Minibinder variants against a Sphingomonadaceae (2Fe-2S)-binding protein

The target is a (2Fe-2S)-binding protein from Sphingomonadaceae.

Target sequence: MSDFSFTPVLPLADLAEGTAVPVAPRGEAVLLCMDEGVVYAIENRCSHLSESLASGKIKWGCIACPIHGARFDLATGEALSGPAKKTIRSFAVRIRDGMIEIASNI

Starting binder: GSFIHRGWTVRREPGRLKDGRRATVYRVVSPDGIKRIEAYLHPSVSDPNTYFLYINYYNGPYESMVRFPKVSSEREALRVLREFIDSLQ

In silico complex, binder last:
């Protein structure tokens, strides 16, 4: 397993259960999502039409694109159902000292 | 089944992801009982010849971590899990 360089992106207290918060470490569009106490980080762009996922419904470890309902696995970024076919990027997450960190390095 | 790696107990059992998809689950506990891993091995949807090993790691109240490496087999998944355990030493 390769080591990742983790970068702080948001206080944990600023991400509520069942919600998504966009962040932009180094200009990358990333969406932090909380589902059943687990924080996930995925590319903030639906692979169908490149729309934002920020208002998408989060349920059962997945997020549904608000436009056409494409569902993505929050952990892996894989397209699970709907019109999207391509996997979106997902990021390793660490929570430490009250901060959400993601591996946004090379 | 179960085995021990560098004092960490690893238990293998059937289970499911949050969305109901079937998975093989590895429940891992450090020798002192403080660190835990719950890892889920499940097929990739987009690539039928690969799997994800979805790793949830907890170090008591101090930290938690989520990772999801791709693997080609359960043998590779176990190698990756053991390497992840080694990285926590």

All structures and changes in binding described here are computed predictions, and none has been checked by experiment.

Step 1 changes the starting binder's Lys18 to Ser and Phe84 to Arg, and predicted binding is much weaker. Lys18, in a loop, forms a salt bridge with target Asp35, hydrogen bonds to that residue's backbone and to Tyr40, and lies against Glu36, Trp60 and Gly61. Phe84, in the binder's helix, touches target Met1. The variant cannot be placed reliably on the target, but a short, neutral serine seems unlikely to do the lysine's work. The starting binder remains the running best.

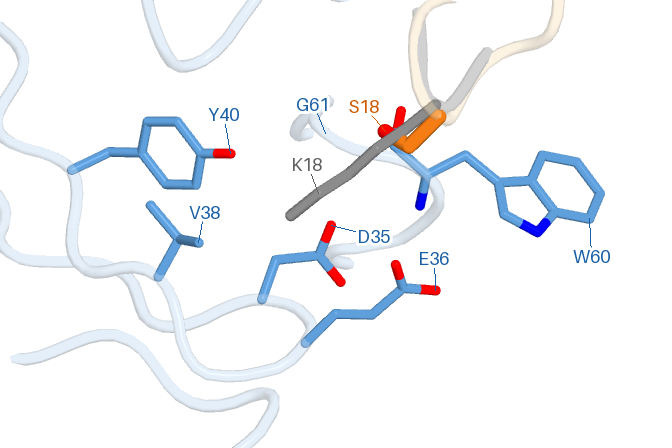
Lys18 to Ser, overlaid on the earlier pose, with the old side chain gray, the new one orange and target residues including Asp35, Tyr40 and Trp60 blue. The close-ups each come from a single predicted structure, whose polar contacts are dashed; only those that persist from model to model count as bonds in the text.

Step 2, Val45 to Trp with Glu63 to Asp, scores far below the running best. Loop residue Val45 hydrogen bonds through its backbone to target Glu78 and touches Leu80, while Glu63, in the binder's sixth strand, rests against target Arg96. No dependable model of the complex emerges. Tryptophan may crowd the loop, or the shorter aspartate may fall short of the arginine.

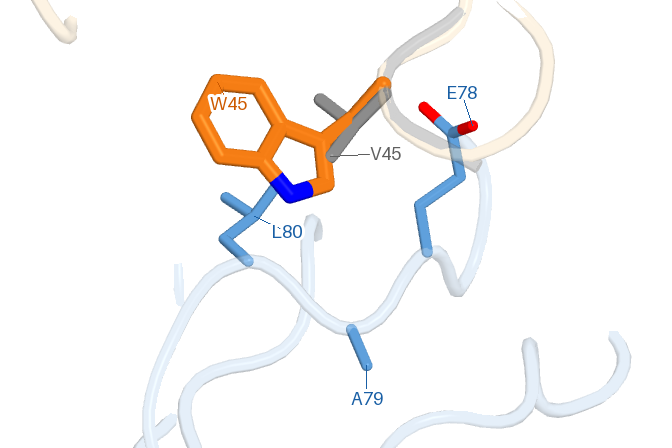
Val45 to Trp beside target Glu78, Ala79 and Leu80.

Step 3 combines Tyr54 to Ile and Phe68 to Thr, for a large predicted loss. Tyr54, in the fifth strand, hydrogen bonds to target Tyr40 and touches Ala75. Phe68, in the sixth, covers target Ala75, Ser90 and Phe91. The new contacts are uncertain, but shrinking both side chains may leave too little packing in this version of the binder.

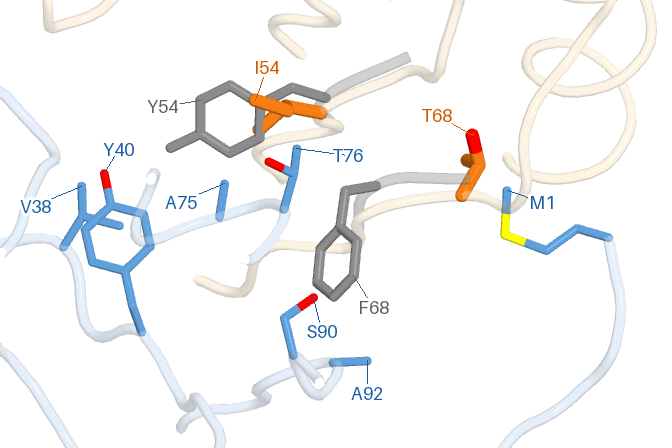
Phe68 to Thr and Tyr54 to Ile, overlaid on the earlier pose near target Tyr40, Ala75 and Ser90.

In step 4, Asp19 to Glu, Ser46 to Val and Phe68 to Tyr make a poorer predicted binder. Loop residue Asp19 only grazes the target, whereas the longer glutamate brings its negative charge close to target Asp73. Ser46, also in a loop, hydrogen bonds to target Glu78 through backbone and side chain, but valine merely rests against it. Tyr68 keeps the contact with target Ala75 and loses Ser90 and Phe91. Any of these could contribute to the decline.

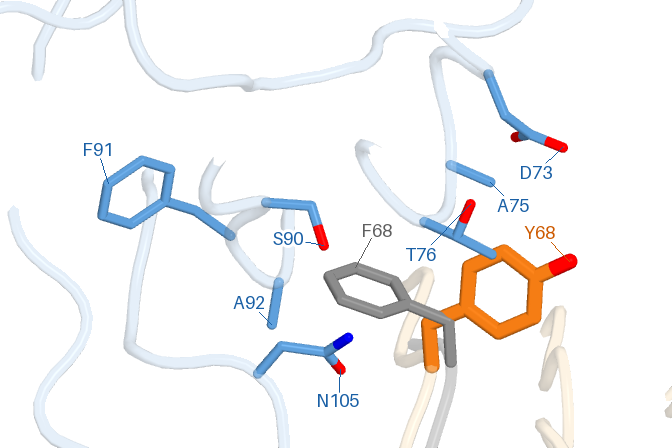
Phe68 to Tyr near target Ala75, Ser90 and Phe91.

Step 5 changes Lys18 to Tyr, Ser44 to Tyr and Glu83 to Asn, and is predicted to diminish binding sharply. Tyrosine cannot supply the lysine's salt bridge to target Asp35, and a ring at loop position 44 may disturb the serine's hydrogen bond to target Glu78. Glu83, in the binder's helix, has no lasting target contact. The loop replacements are the likelier causes, although the variant's placement is unresolved.

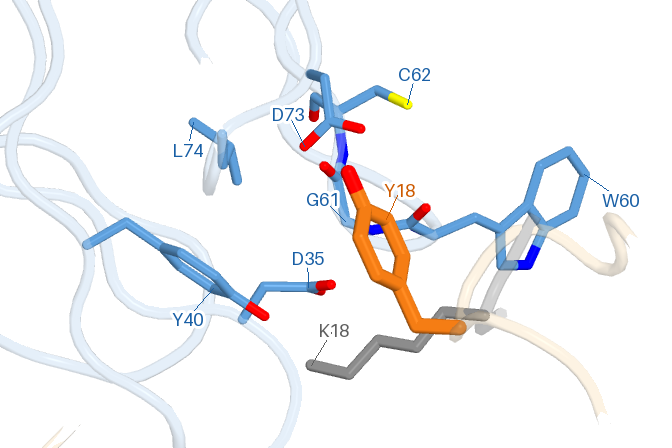
Lys18 to Tyr, superimposed on the earlier pose near target Asp35, Tyr40 and Trp60.

Step 6 pairs Phe52 to Leu with Phe84 to Asp, and scores far below the running best. Phe52, in the fifth strand, lies against target Thr76 and Glu78, a surface that leucine may cover less well. Aspartate is also a poor chemical match for target Met1, the nonpolar partner of Phe84. Without a trustworthy model of the complex, both explanations are tentative.

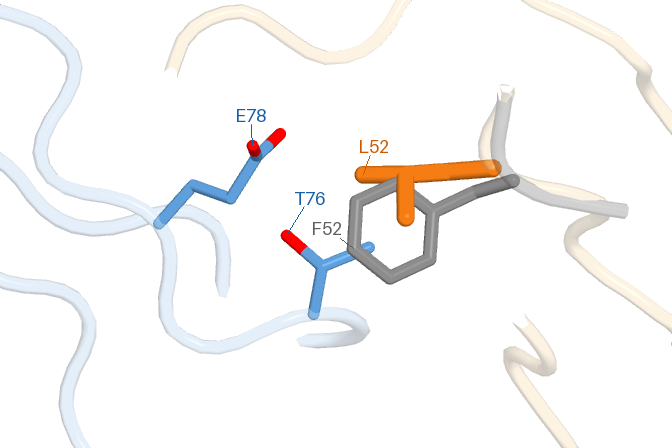
Phe52 to Leu, overlaid on the earlier pose beside target Thr76 and Glu78.

With Lys18 to Glu and Glu83 to Gln, step 7 brings a large predicted loss. The binder finds no convincing position on the target. Since Glu83 has no stable partner there, the more plausible cause is the charge reversal at position 18, which puts an acid where lysine faces target Asp35 and Glu36.

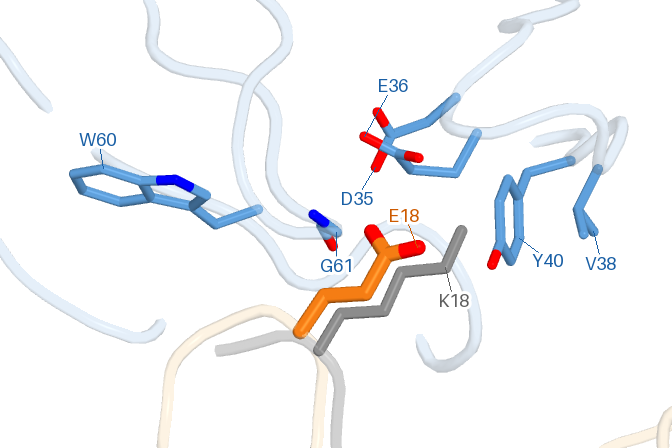
Lys18 to Glu near target Asp35, Glu36 and Tyr40.

Step 8 changes Arg21 to Lys, Tyr54 to Leu and Ser64 to Asp, and predicted binding is far weaker. Arg21, in the third strand, forms a salt bridge with target Asp73, and lysine keeps the charge with less reach. Leucine lacks the hydroxyl that Tyr54 offers target Tyr40. Ser64, in the sixth strand, pairs backbone to backbone with target Ile95, and aspartate generally suits strands poorly. The modelled complex is too uncertain to separate these possibilities.

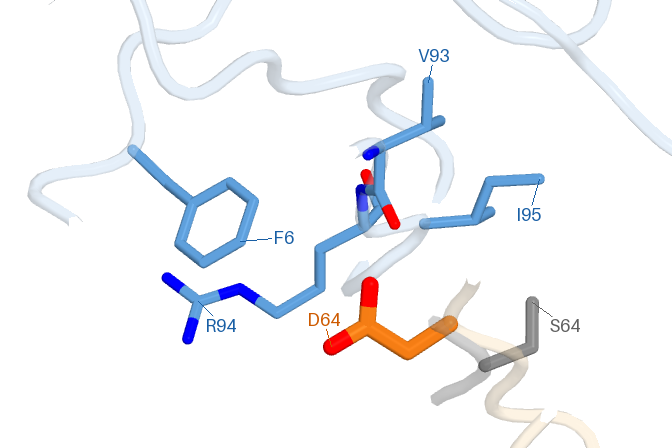
Ser64 to Asp, superimposed on the earlier pose beside target Val93, Arg94 and Ile95.

Step 9, Lys18 to Tyr with Ser64 to Leu, yields a much poorer predicted binder. Its contacts cannot be assigned reliably. Leucine could in principle keep the backbone hydrogen bond to target Ile95, so suspicion again falls on removing the positive charge beside target Asp35.

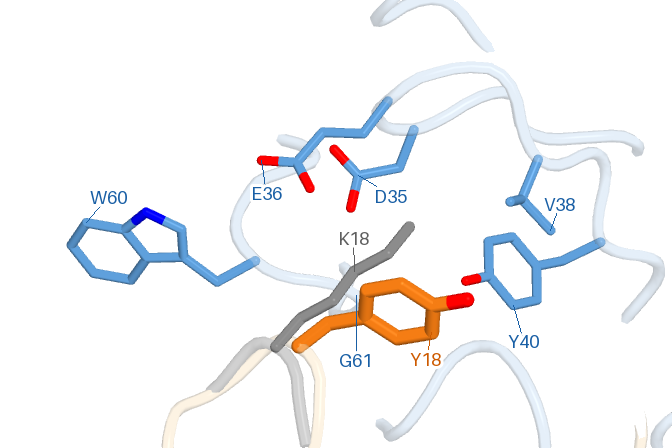
Lys18 to Tyr, overlaid on the earlier pose near target Asp35, Glu36 and Trp60.

Step 10 changes Met65 to Trp and Val80 to Trp, and scores far below the running best. Met65, in the sixth strand, fits its flexible side chain against target Phe6 and Arg94. Val80, in the helix, has no regular contact with the target. The complex is unresolved, and the bulky rings might obstruct either the interface or the binder's own fold.

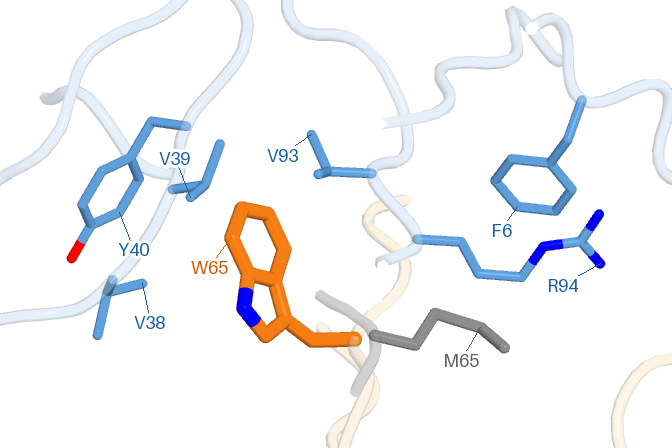
Met65 to Trp near target Phe6, Val93 and Arg94.

In step 11, Lys18 to Met and Phe52 to Lys are predicted to diminish binding greatly. Methionine resembles the lysine's nonpolar stem but lacks the charged tip that suits target Asp35. At position 52, a flexible, charged chain replaces the ring lying against target Thr76 and Glu78. Either could matter, and there is no reliable structure to decide between them.

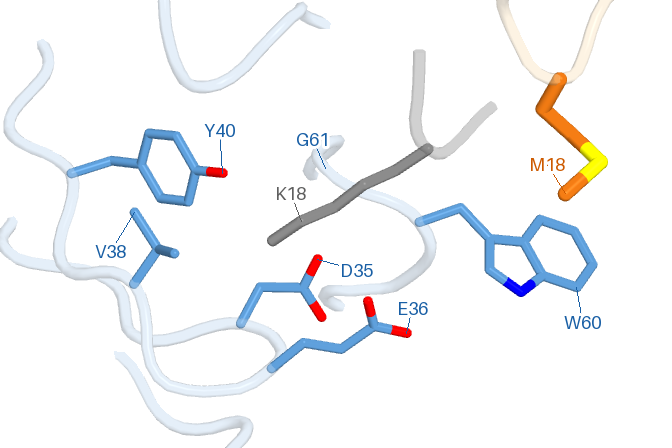
Lys18 to Met, superimposed on the earlier pose near target Asp35, Tyr40 and Trp60.

Step 12 makes the replacements His42 to Ile and Glu63 to Tyr, with a large predicted loss. His42, in the fourth strand, only brushes target Asp73 and Thr76. Tyrosine at position 63 removes a negative charge near target Arg96, which may be unfavorable. The variant's placement is uncertain, and these modest contacts do not readily explain so large a drop.

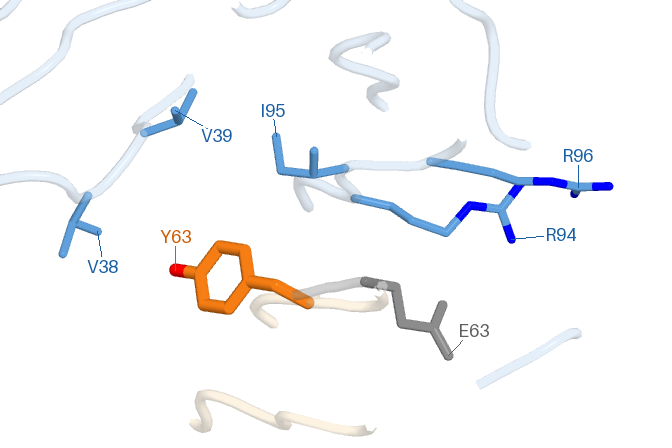
Glu63 to Tyr beside target Arg94, Ile95 and Arg96.

Step 13 changes Phe52 to Met and Ser64 to Asp, and predicted binding is much weaker. No clear binding arrangement is found. Losing the flat ring against target Thr76 and Glu78 may be costly, as may putting aspartate in the strand that pairs with target Ile95. The running best is still the starting binder.

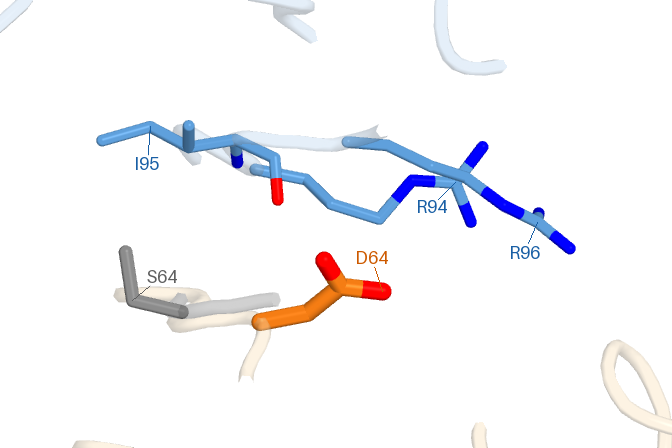
Ser64 to Asp beside target Arg94, Ile95 and Arg96.

Step 14, Arg67 to Leu with Glu83 to Arg, scores above the running best. Arg67, in the sixth strand, hardly meets target Phe4 and Ala92, whereas leucine settles against Phe4, a natural partner for a nonpolar side chain. Binder Glu63 also gains contact with target Arg94. Position 83 has no lasting target contact before or after, so leucine is the likelier source of the gain, though it is not tested alone. Both replacements enter the running best.

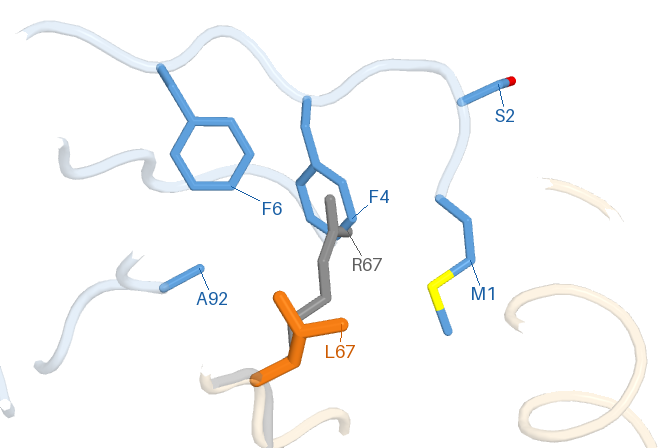
Arg67 to Leu near target Phe4, Phe6 and Ala92.

Step 15 changes Tyr54 to Ile and Arg83 to Glu, and predicted binding is much stronger. Isoleucine gives up the tyrosine's hydrogen bond and packing with target Tyr40 but still touches Ala75. Binder Val66 now lies against Tyr40, and binder Val45 shifts its packing from target Leu80 to Glu78. The restored Glu83 has no stable target contact. A compact, strand-favoring isoleucine may let the surfaces fit more closely. The same replacement is part of the loss in step 3, so its effect probably depends on the surrounding sequence. This variant becomes the running best.

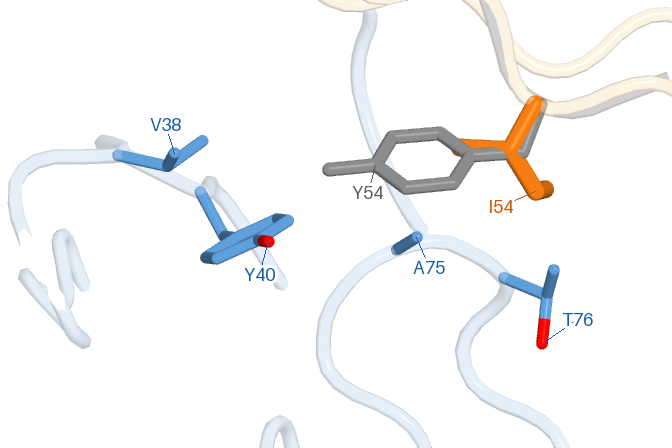
Tyr54 to Ile near target Val38, Tyr40, Ala75 and Thr76.

In step 16, Gly1 to Leu, Phe68 to Thr and Pro69 to Phe are predicted to boost binding. Thr68 loses the ring's contacts with target Ser90 and Phe91, but hydrogen bonds to the backbone of Ala75 and touches Ala75 and Thr76. Next along the sixth strand, Pro69 has no steady partner, whereas phenylalanine reaches target Met1 and Phe4. Binder Leu67 adds a contact with target Ala92, and position 1, in the first strand, forms no lasting contact either way. Thr68 also features in the loss in step 3, and here the nonpolar packing of Leu67 and Phe69 may make up for its smaller size. All three replacements are carried forward.

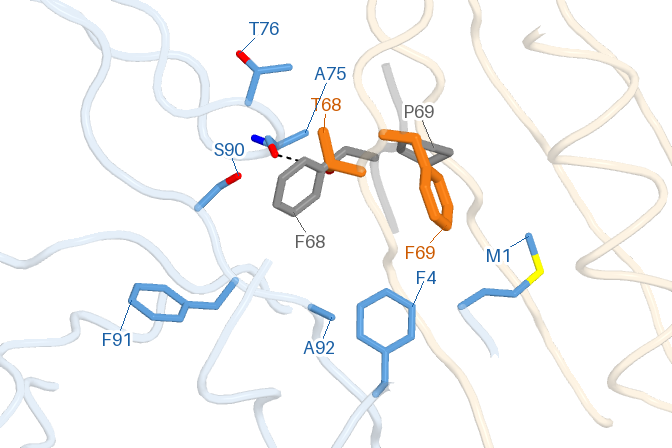
Phe68 to Thr and Pro69 to Phe near target Met1, Phe4, Ala75 and Thr76.

Step 17 pairs Arg21 to Pro with Asn56 to Glu, and scores far below the running best. Proline loses the arginine's salt bridge to target Asp73 and its packing against Leu80, and may distort the strand. In the fifth strand, Asn56 only skims target Val38, and glutamate does little more, brushing Val38 and Tyr40. Binder Lys18 also loses contact with target Glu36 and Trp60, as does binder Phe84 with target Met1, which suggests a wider disturbance. Neither replacement is kept.

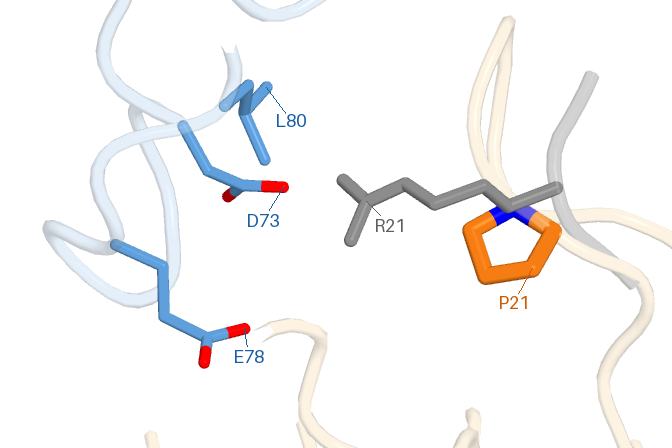
Arg21 to Pro near target Asp73, Glu78 and Leu80.

The best design overall comes from step 16. It carries Gly1 to Leu, Tyr54 to Ile, Arg67 to Leu, Phe68 to Thr and Pro69 to Phe, scores far above the start and has a confidently predicted interface.

Final sequence: LSFIHRGWTVRREPGRLKDGRRATVYRVVSPDGIKRIEAYLHPSVSDPNTYFLIINYYNGPYESMVLTFKVSSEREALRVLREFIDSLQ

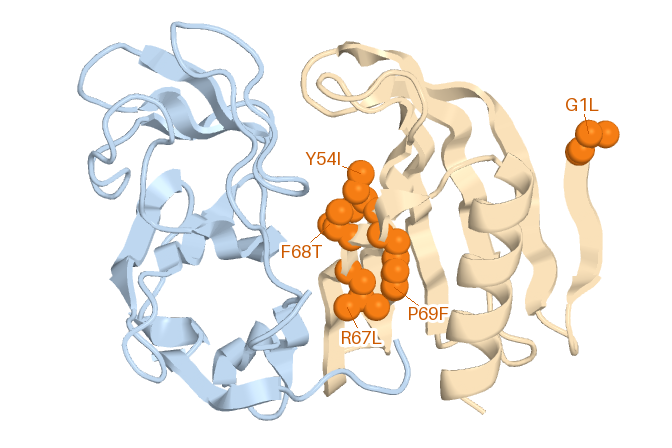
The final complex, with the target pale blue, the binder pale orange and the side chains that differ from the start as orange spheres.

The predictions favor a binder that pairs a strand with this target, with backbone hydrogen bonds from binder Ser64 and Val66 to target Ile95 and Val93. Alongside, binder Glu63 and Met65 lie against target Arg94, and Glu63 also meets Arg96. Nonpolar side chains at binder positions 67, 69 and 84 suit the patch formed by target Met1, Phe4 and Ala92. Compact Ile54 and hydrogen-bonding Thr68 suit the area around target Ala75 in the final design, although that pair alone is a large predicted loss in the starting binder.

At the target's acidic residues, the predictions favor positive charges and hydrogen bond donors: binder Lys18 for Asp35, binder Arg21 for Asp73, and the small residues of the binder's Ser44 to Ser46 loop for Glu78, with the ring of binder Phe52 beside them. They disfavor variants that replace Lys18 or Phe52, bring an acid near target Asp73, put large rings at binder positions 44, 45, 63 or 65, or introduce a charge at 84, aspartate at 64 or proline at 21. Because these replacements all come in combinations, the cost of each one is an inference.